Researcher: The target is a transthyretin/hydroxyisourate hydrolase domain-containing protein from Streptomycetaceae: MLNVIAEALESVHGRSAVGLNARLESLLDNEWVLLAERRTDEDGRIDEWGHAGGHRGLYRIVFDVDRYFAGLGLTPGYPEVTTTFRASEEGAGHRVTLTFSPHRYAAVLSPT

The starting binder is an antibody Fv: VH: EVTLKESGPALVKPTQTLTLTCTFSGFSLNTPNAAIGWIRQPPGKALEWLANINGDDKKTYNPSLKNRLTISKDTSKNQVVLTMTNMDPVDTATYYCARVFHGIFMVWGQGTMVTVSS VL: DIQMTQSPSSLSASVGDRVTITCLASEDIMDALAWYQQKPGKAPKLLIYAARTLHSGVPSRFSGSGSGTDYTLTISSLQPEDFATYYCQQYYSYVLTFGGGTKVEIK

Predicted complex (target, then binder):
């Protein structure tokens, strides 16, 4: 089971971002290969990506900010946020926390 | 360009041990997300997964066959070796090696036919 | 082990036809599904992974759909080179399993 948690906090309303689309990809031969695509839940979280085993390697999470704000009738200043991280140990936990608004974002990678 | 080629005997007698070698090129088997797997296909039948090995030497086996299978690698030669003991005529099949990425068989070798008969 | 059931086991169709092949998993596999094409006498070739993502170089007439336990491969306009057997495969579990295959014959 891949051990990665994504969280999203939408700062316009000060709440968890629900229904934010994100994809998890891993690097193979200089090409990013899609592993899973999910949406944040009612707590603004994605806890399960559906693949067995946590392999060491390069991964990224891409949050589809355009799609999220289009549902709110807004056009953001950026279409997506990409967070790249290295999984250095099998089974090691990673958390990516996105805090964002239409014109600003911050992404934090932390161990779990 | 990634390529894989299987080699080994075309004919094996019942009870003998089969040893197959996969020689690959175009990538290195030195990271955990780089892996080689073995799959077989009896004539006219479906595909059956046998075993995987990755760059960290992590090995997974089909549980129905795990007491008969051993997988190993020699990264200096770009080779992976599968050994299958106590061969039986029902094990007659084409044996493939493949590049594996998160359980997906990305690139396949051409396969080698192994017949088990007296 | 997760059992994969393909249907139909075989079909015949004309060039230009829309062809659909189904794959049922014995439990939710969360889109961890690949499709392979195998032409007679050849090794399988990856077509689709993650249920609906086309592998590089695969013609756009191939598409994947479905979720949970139910998945479908569609060929929108069958071509002569699409005569083959198609296999689904789940990779949700570390025990990798294939469907029984669907043979597609062209009239």
């Amino acid at each position: 089971m891949l051990n990665v948690i994504a969280e999203a906090l939408e700062s316009v309303h000060g709440r968890s971002a629900v229904g934010l689309n994100a994809r998890l990809e891993s690097l193979l031969d200089n090409e990013w290969v899609l592993l899973a695509e999910r949406r944040t839940d009612e707590d603004g979280r994605i806890d399960e990506w559906g693949h067995a085993g946590g392999h060491r390697g390069l991964y990224r999470i891409v949050f589809d900010v355009d799609r999220y704000f289009a549902g709110l009738g807004l056009t953001p200043g950026y279409p997506e946020v990409t967070t790249t991280f290295r999984a250095s140990e099998e089974g090691a936990g990673h958390r990516v926390t996105l805090t964002f608004s239409p014109h600003r974002y911050a992404a934090v990678l932390s161990p779990t | 360009e990634v390529t894989l080629k299987e080699s080994g005997p075309a004919l094996v007698k019942p009870t003998q041990t089969l040893t197959l070698t996969c020689t690959f090129s175009g990538f290195s088997l030195n990271t955990p997300n780089a892996a080689i797997g073995w799959i077989r296909q009896p004539p006219g039948k479906a595909l059956e997964w046998l075993a995987n090995i990755n760059g960290d030497d992590k090995k997974t086996y089909n549980p129905s066959l795990k007491n008969r299978l051993t997988i190993s690698k020699d990264t200096s030669k770009n080779q992976v070796v599968l050994t299958m003991t106590n061969m039986d005529p029902v094990d007659t099949a084409t044996y493939y090696c493949a590049r594996v990425f998160h359980g997906i068989f990305m690139v396949w070798g051409q396969g080698t036919m192994v017949t088990v008969s007296s | 082990d997760i059992q994969m059931t393909q249907s139909p086991s075989s079909l015949s169709a004309s060039v230009g036809d829309r062809v659909t092949i189904t794959c049922l998993a014995s439990e939710d596999i969360m889109d961890a599904l690949a499709w392979y094409q195998q032409k007679p006498g050849k090794a399988p070739k990856l077509l689709i992974y993650a249920a609906r993502t086309l592998h590089s170089g695969v013609p756009s007439r191939f598409s994947g759909s479905g979720s949970g336990t139910d998945y479908t491969l569609t060929i929108s306009s069958l071509q002569p080179e699409d005569f083959a057997t198609y296999y689904c495969q789940q990779y949700y579990s570390y025990v990798l399993t294939f469907g029984g295959g669907t043979k597609v014959e062209i009239k």

Where do they meet?

Modeller: The heavy chain covers target residues S26 to D29, V33, L35, H55, R56 and Y59, and reaches E90. The light chain lies against V33, L34, R38 and the loop from E48 to H51. Binder residues take the prefix H: or L: for heavy or light, target residues take none, and numbering is sequential along each chain. All structures and binding effects here are computed, with no experimental test.

Researcher: Is H:N33W/H:F101Q/L:Y49L predicted to bind more strongly or more weakly than the start?

Modeller: Far more weakly. Originally, H:N33 hydrogen-bonds to the L27 backbone, H:F101 rests against S26, L28 and V33, and L:Y49 against V33 and L34. The candidate cannot be placed reliably, so its contacts are unknown and no one substitution can be blamed. The start remains the parent, meaning the best design so far, on which each candidate is built.

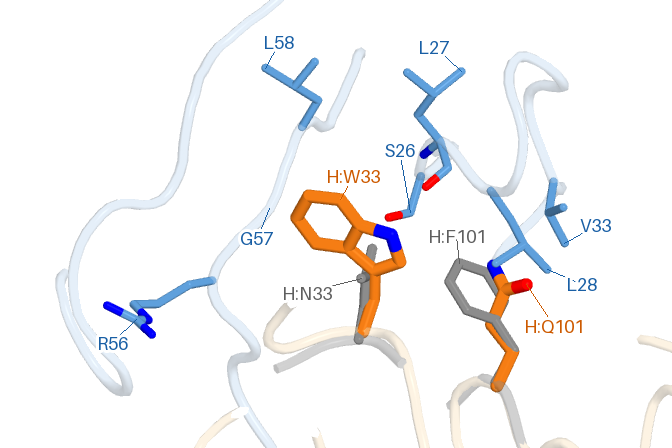
H:F101Q and H:N33W are laid onto the parent's pose near S26, L27, L28, V33 and R56, with old side chains gray, new ones orange and target residues blue. Throughout, dashed lines are the polar contacts of just the one model drawn; only those that persist from model to model count as bonds in the text.

Researcher: Does H:H102I weaken or strengthen the modelled association?

Modeller: It weakens it greatly. The histidine sits among L35, H55 and Y59, while the isoleucine candidate has no dependable pose. A branched aliphatic group may be a poor replacement for a flat, polar ring there.

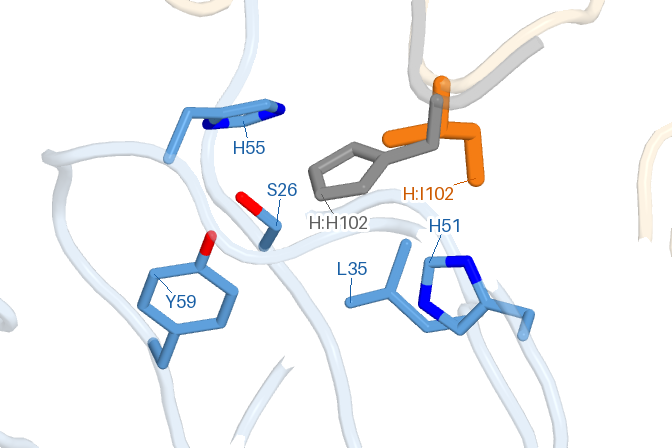
H:H102I is shown with target L35, H55 and Y59.

Researcher: After H:A34V/H:N54D/L:A32N, does predicted binding go down?

Modeller: No, it goes up, and this becomes the parent. Where H:N54 only grazes H55, H:D54 lies against it and forms a hydrogen bond, plausibly because a carboxylate is a good acceptor for histidine. H:V34 newly brushes L28, and L:N32 extends a faint contact with G50 to L35, R38 and W49. H:N33 also gains bonds to S26, R56 and Y59, although some packing is lost elsewhere. The credit belongs to the three substitutions as a set.

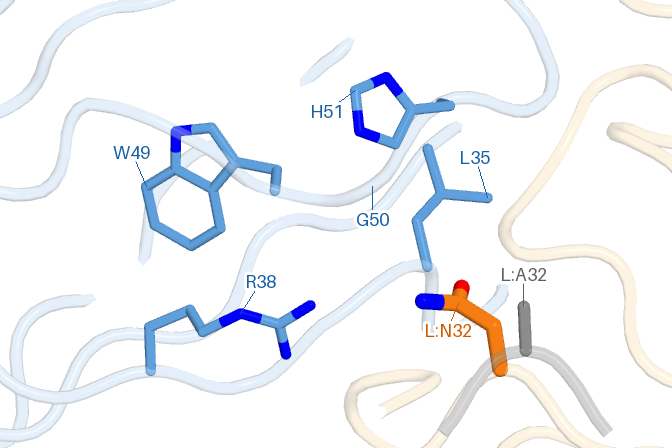
L:A32N is shown with target L35, R38, W49 and G50.

Researcher: Which describes H:D56E/L:Y49N/L:Y92T in the predictions, a stronger binder than the parent or a weaker one?

Modeller: Neither; it is about equivalent, so the parent stays. H:E56 keeps the salt bridge to R56 but approaches the like charge of E89. L:N49 trades packing on V33 for a hydrogen bond to the L34 backbone. L:T92 replaces the tyrosine's contacts with E48, G50 and H51 with a backbone bond to A52. Gains and losses may cancel.

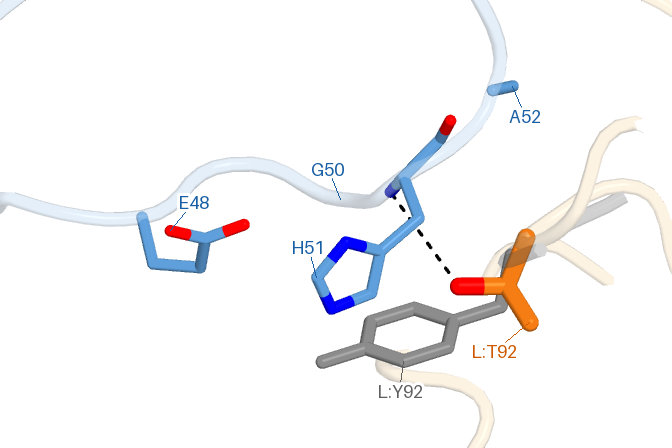
L:Y92T is shown with target E48, G50, H51 and A52.

Researcher: Is L:M30Y expected to weaken or strengthen the association?

Modeller: It does neither, and is not kept. Both residues lie against R38 and hydrogen-bond to it through their backbone, which suggests that methionine is not specifically required.

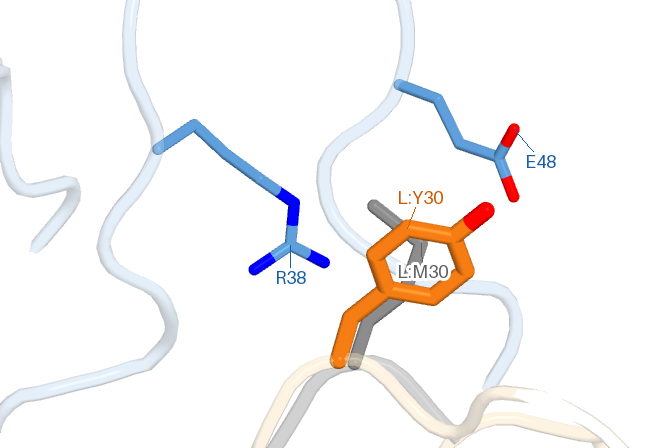
L:M30Y is shown with target R38 and E48.

Researcher: Does computed binding fall with L:Y92L?

Modeller: No, it stays about level, and the parent is unchanged. Leucine keeps the contact with G50 but gives up those with E48 and the H51 backbone. The tyrosine's two hydrogen bonds therefore seem to add little, perhaps because water can serve those partners equally well.

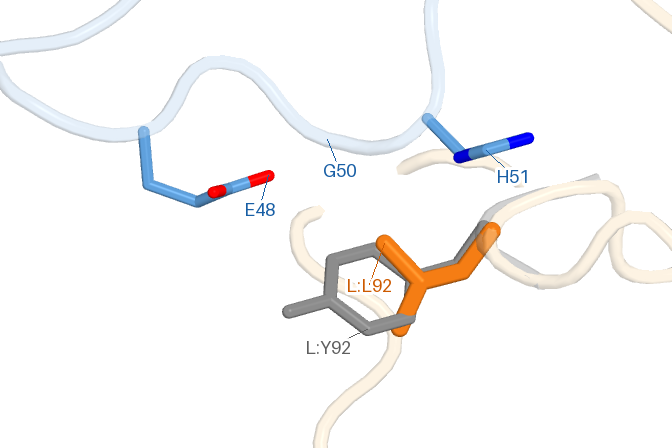
L:Y92L is shown with target E48, G50 and H51.

Researcher: Is H:N30S/H:N33G/L:M30L a stronger or a weaker binder in the predictions?

Modeller: Neither; it roughly matches the parent and is set aside. H:S30 loses a backbone bond to R56, H:G33 loses the asparagine's bonds to S26, L27, R56 and Y59, and L:L30 contacts E48 instead of R38. The bond from H:D54 to H55 also goes. New packing by H:P32 on R56, H:R99 on L28 and L:Y49 on L34 may compensate.

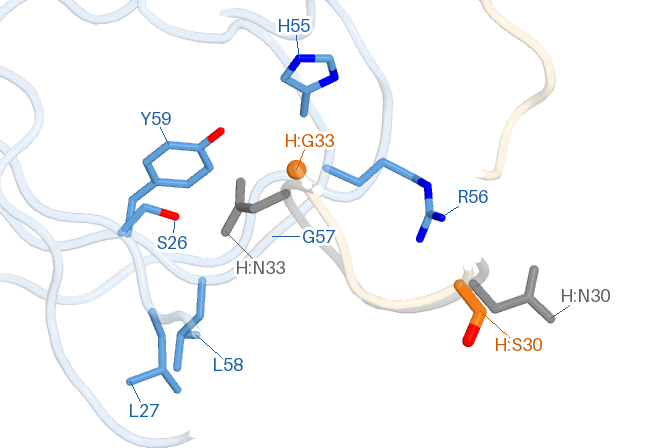
H:N33G and H:N30S are shown with target S26, L27, R56 and Y59.

Researcher: Does just the pair H:N33G/L:M30L weaken or strengthen the modelled association?

Modeller: It does neither, so the parent stands. Here H:G33 retains the backbone bond to R56 while losing the other three. L:L30 preserves the methionine's contacts with R38 and adds E48 and G50. The H:N33 side chain thus appears dispensable, at least alongside this leucine.

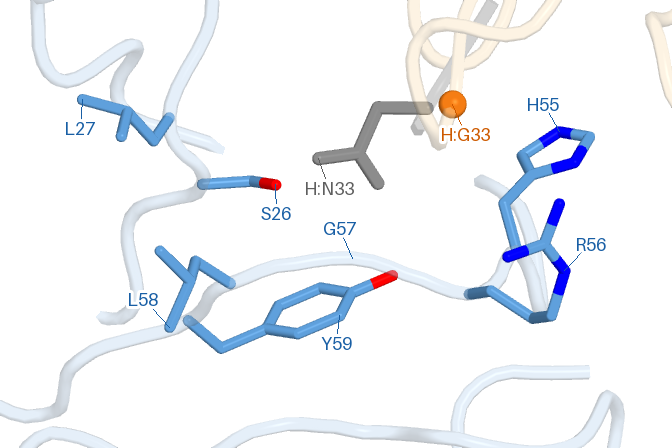
H:N33G is shown with target S26, L27, R56 and Y59.

Researcher: After H:F101Q/L:A50P/L:Y92W, does predicted binding go down?

Modeller: Yes, a long way. In the parent, H:F101 covers S26, L28, V33 and L35, L:A50 meets L34, and L:Y92 meets E48, G50 and H51. The candidate has no trustworthy pose to compare. Polar glutamine on a largely hydrophobic patch is a plausible cause, but the rigid proline or bulky tryptophan could contribute.

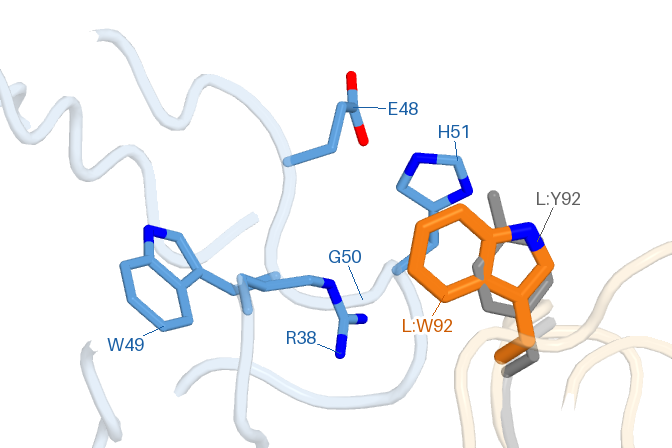
L:Y92W is shown with target E48, G50 and H51.

Researcher: Is L:Y94D expected to be a stronger binder than the parent, or a weaker one?

Modeller: A stronger one, and it becomes the parent. Neither residue touches the target consistently in this comparison, and L:Y92 loses its backbone bond to H51. The contacts do not explain the gain.

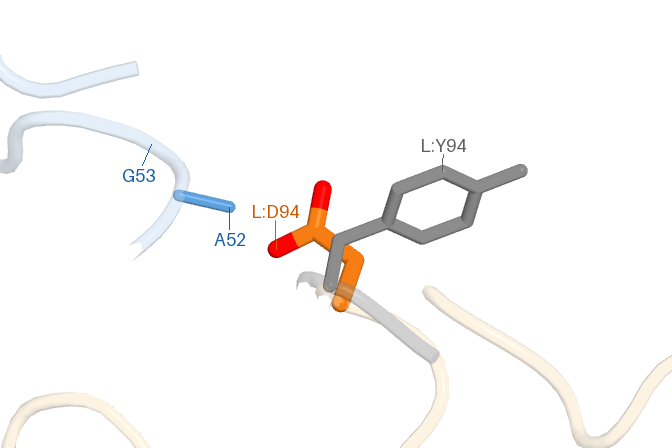
L:Y94D is shown with target A52 and G53.

Researcher: Does L:N32L/L:Y92T weaken or strengthen the computed association?

Modeller: It strengthens it, and both substitutions are carried forward. L:N32 only skims L35 and W49 to H51, whereas leucine settles against G50 and H51. L:T92 exchanges the tyrosine's packing on G50 for a backbone bond to A52. Glycine leaves the target loop's backbone exposed, which may suit a close nonpolar contact, but neither substitution is tested alone.

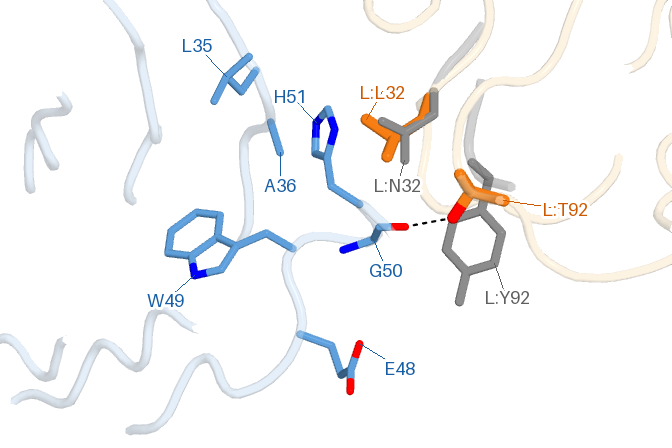
L:N32L and L:Y92T are shown with target L35, W49, G50 and H51.

Researcher: Does modelled binding drop with H:N30Q/H:D54Q/H:F101M?

Modeller: Yes, sharply. H:Q30 still brushes R56, and H:Q54 keeps both the packing and the hydrogen bond with H55. H:M101 holds S26, L28 and V33 but loses L35, while H:H102 gains a contact with H51 and a bond to Y59. With so much preserved, the cost may lie in losing the aromatic ring or the aspartate's charge.

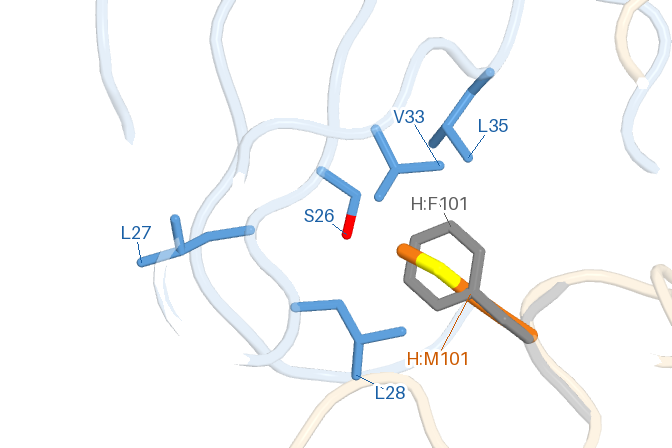
H:F101M is shown with target S26, L28, V33 and L35.

Researcher: Is H:P32M/H:D54Y/L:T53D predicted to be the stronger or the weaker binder beside the parent?

Modeller: Much the weaker. H:M32 makes fuller contact with R56 and G57 than proline does, and L:D53, like threonine, only grazes L34. H:Y54 stays against H55 but without the hydrogen bond. H:D56 also loses its salt bridge to R56, and H:F101 its contact with L35. Disturbed polar pairing around H55 and R56 may outweigh the added packing.

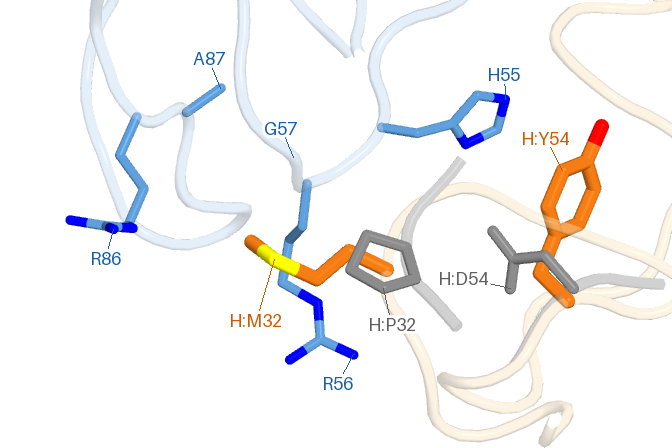
H:P32M and H:D54Y are shown with target H55, R56 and G57.

Researcher: Does L:Y49R weaken or strengthen the predicted association?

Modeller: It weakens it. Both side chains lie against V33, and L:L32 even gains A36, so the contacts alone give no reason. A charge may be costly beside the nonpolar V33 and L34, which would fit the tolerance of neutral asparagine in an earlier combination.

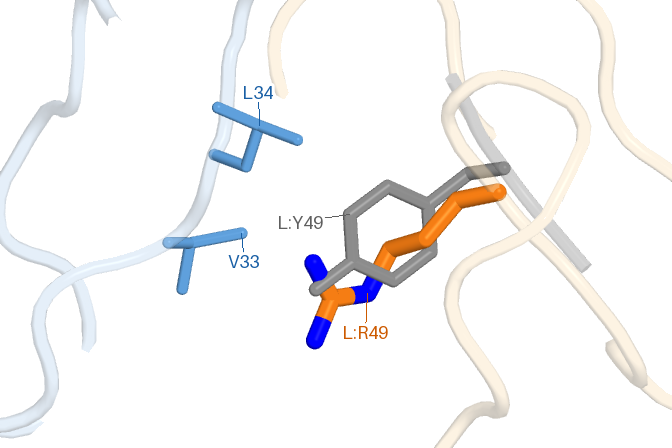
L:Y49R is shown with target V33 and L34.

Researcher: After H:N33F/L:Y49G, is binding expected to go down?

Modeller: Yes, greatly. H:F33 replaces the asparagine's hydrogen bonds with packing against H55, R56, G57 and Y59. L:G49 no longer reaches V33, and H:K58 loses its salt bridge to E90, despite some gains elsewhere. Since glycine is tolerated in place of H:N33, added bulk seems a likelier problem than the lost bonds, though removing the tyrosine could also be responsible.

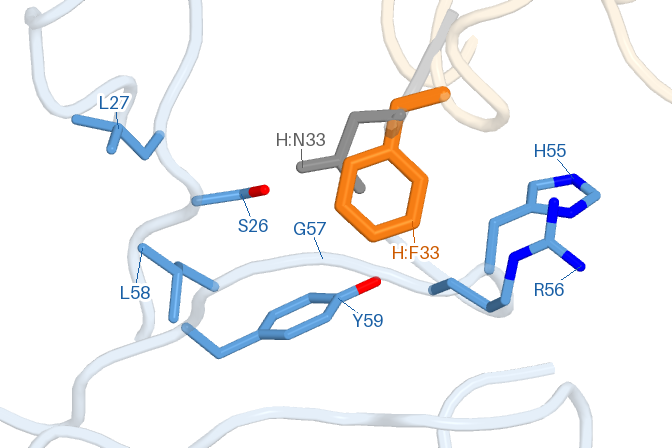
H:N33F is shown with target H55, R56, G57 and Y59.

Researcher: Which describes H:F101D in the predictions, a stronger binder or a weaker one?

Modeller: A far weaker one. Phenylalanine spans S26, L28, V33 and L35, whereas aspartate keeps only L28, and H:N33 loses its bonds to S26 and L27. This substitution isolates the position. A short, charged side chain probably leaves the hydrophobic patch poorly covered and pays a price for shedding water.

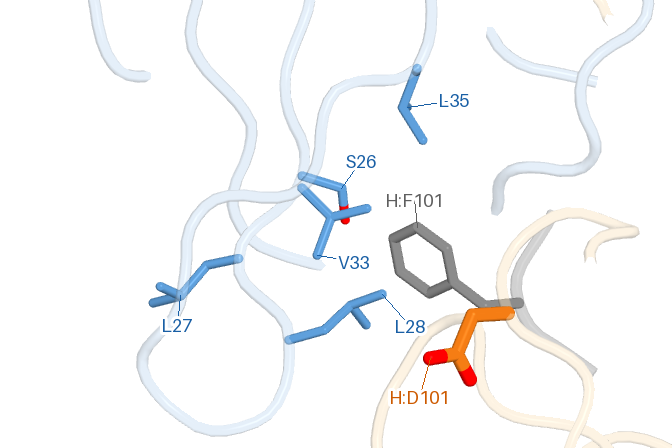
H:F101D is shown with target S26, L28, V33 and L35.

Researcher: Does computed binding go down with L:M30D?

Modeller: Yes, it goes down. Aspartate forms a salt bridge with R38 but gives up the methionine's packing across R38, E48 and G50, and H:D54 loses contact with H55. With tyrosine tolerated here, and leucine too in combination, uncharged packing seems worth more than a charge pair, perhaps because acidic E48 is also near.

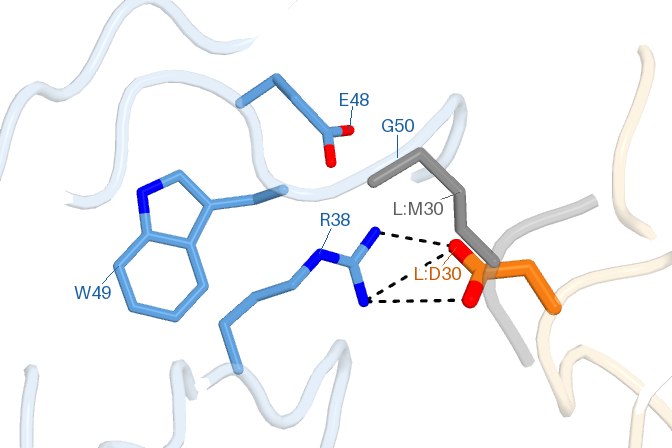
L:M30D is shown with target R38, E48 and G50.

Researcher: Which design is best overall?

Modeller: The one carrying H:A34V/H:N54D/L:A32L/L:Y92T/L:Y94D relative to the start. It is predicted to bind far better than the start, with a confidently modelled interface. Its sequence is: VH: EVTLKESGPALVKPTQTLTLTCTFSGFSLNTPNVAIGWIRQPPGKALEWLANIDGDDKKTYNPSLKNRLTISKDTSKNQVVLTMTNMDPVDTATYYCARVFHGIFMVWGQGTMVTVSS VL: DIQMTQSPSSLSASVGDRVTITCLASEDIMDLLAWYQQKPGKAPKLLIYAARTLHSGVPSRFSGSGSGTDYTLTISSLQPEDFATYYCQQYTSDVLTFGGGTKVEIK

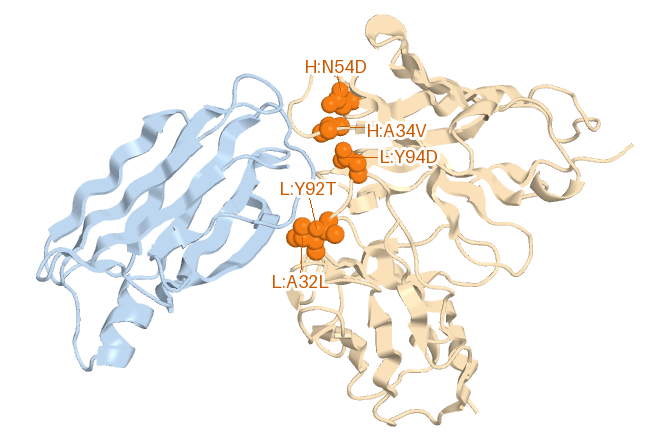
The whole final complex is shown with the target pale blue, the binder pale orange and the side chains that differ from the start as orange spheres.

Researcher: What does this target want from a binder?

Modeller: The predictions most clearly favor two rings in the third heavy-chain binding loop: H:F101 over S26, L28, V33 and L35, and H:H102 among L35, H55 and Y59. Every candidate that replaces either fares far worse.

Around them, the favored design pairs H:D54 with H55 and makes salt bridges from H:D56 to R56, H:K58 to E90 and H:R99 to D29, though none of these is tested alone. On the light chain, the predictions favor uncharged packing by L:M30 near R38 and L:Y49 on V33, plus L:L32 and L:T92 together along G50 to A52. They also favor L:D94, which touches A52 in the final model but whose benefit remains unexplained.

They argue against aspartate in place of H:F101 or L:M30, isoleucine in place of H:H102 and arginine in place of L:Y49. Less certainly, since the evidence comes from combinations, they disfavor large aromatics at H:N33 and larger neutral residues at H:D54.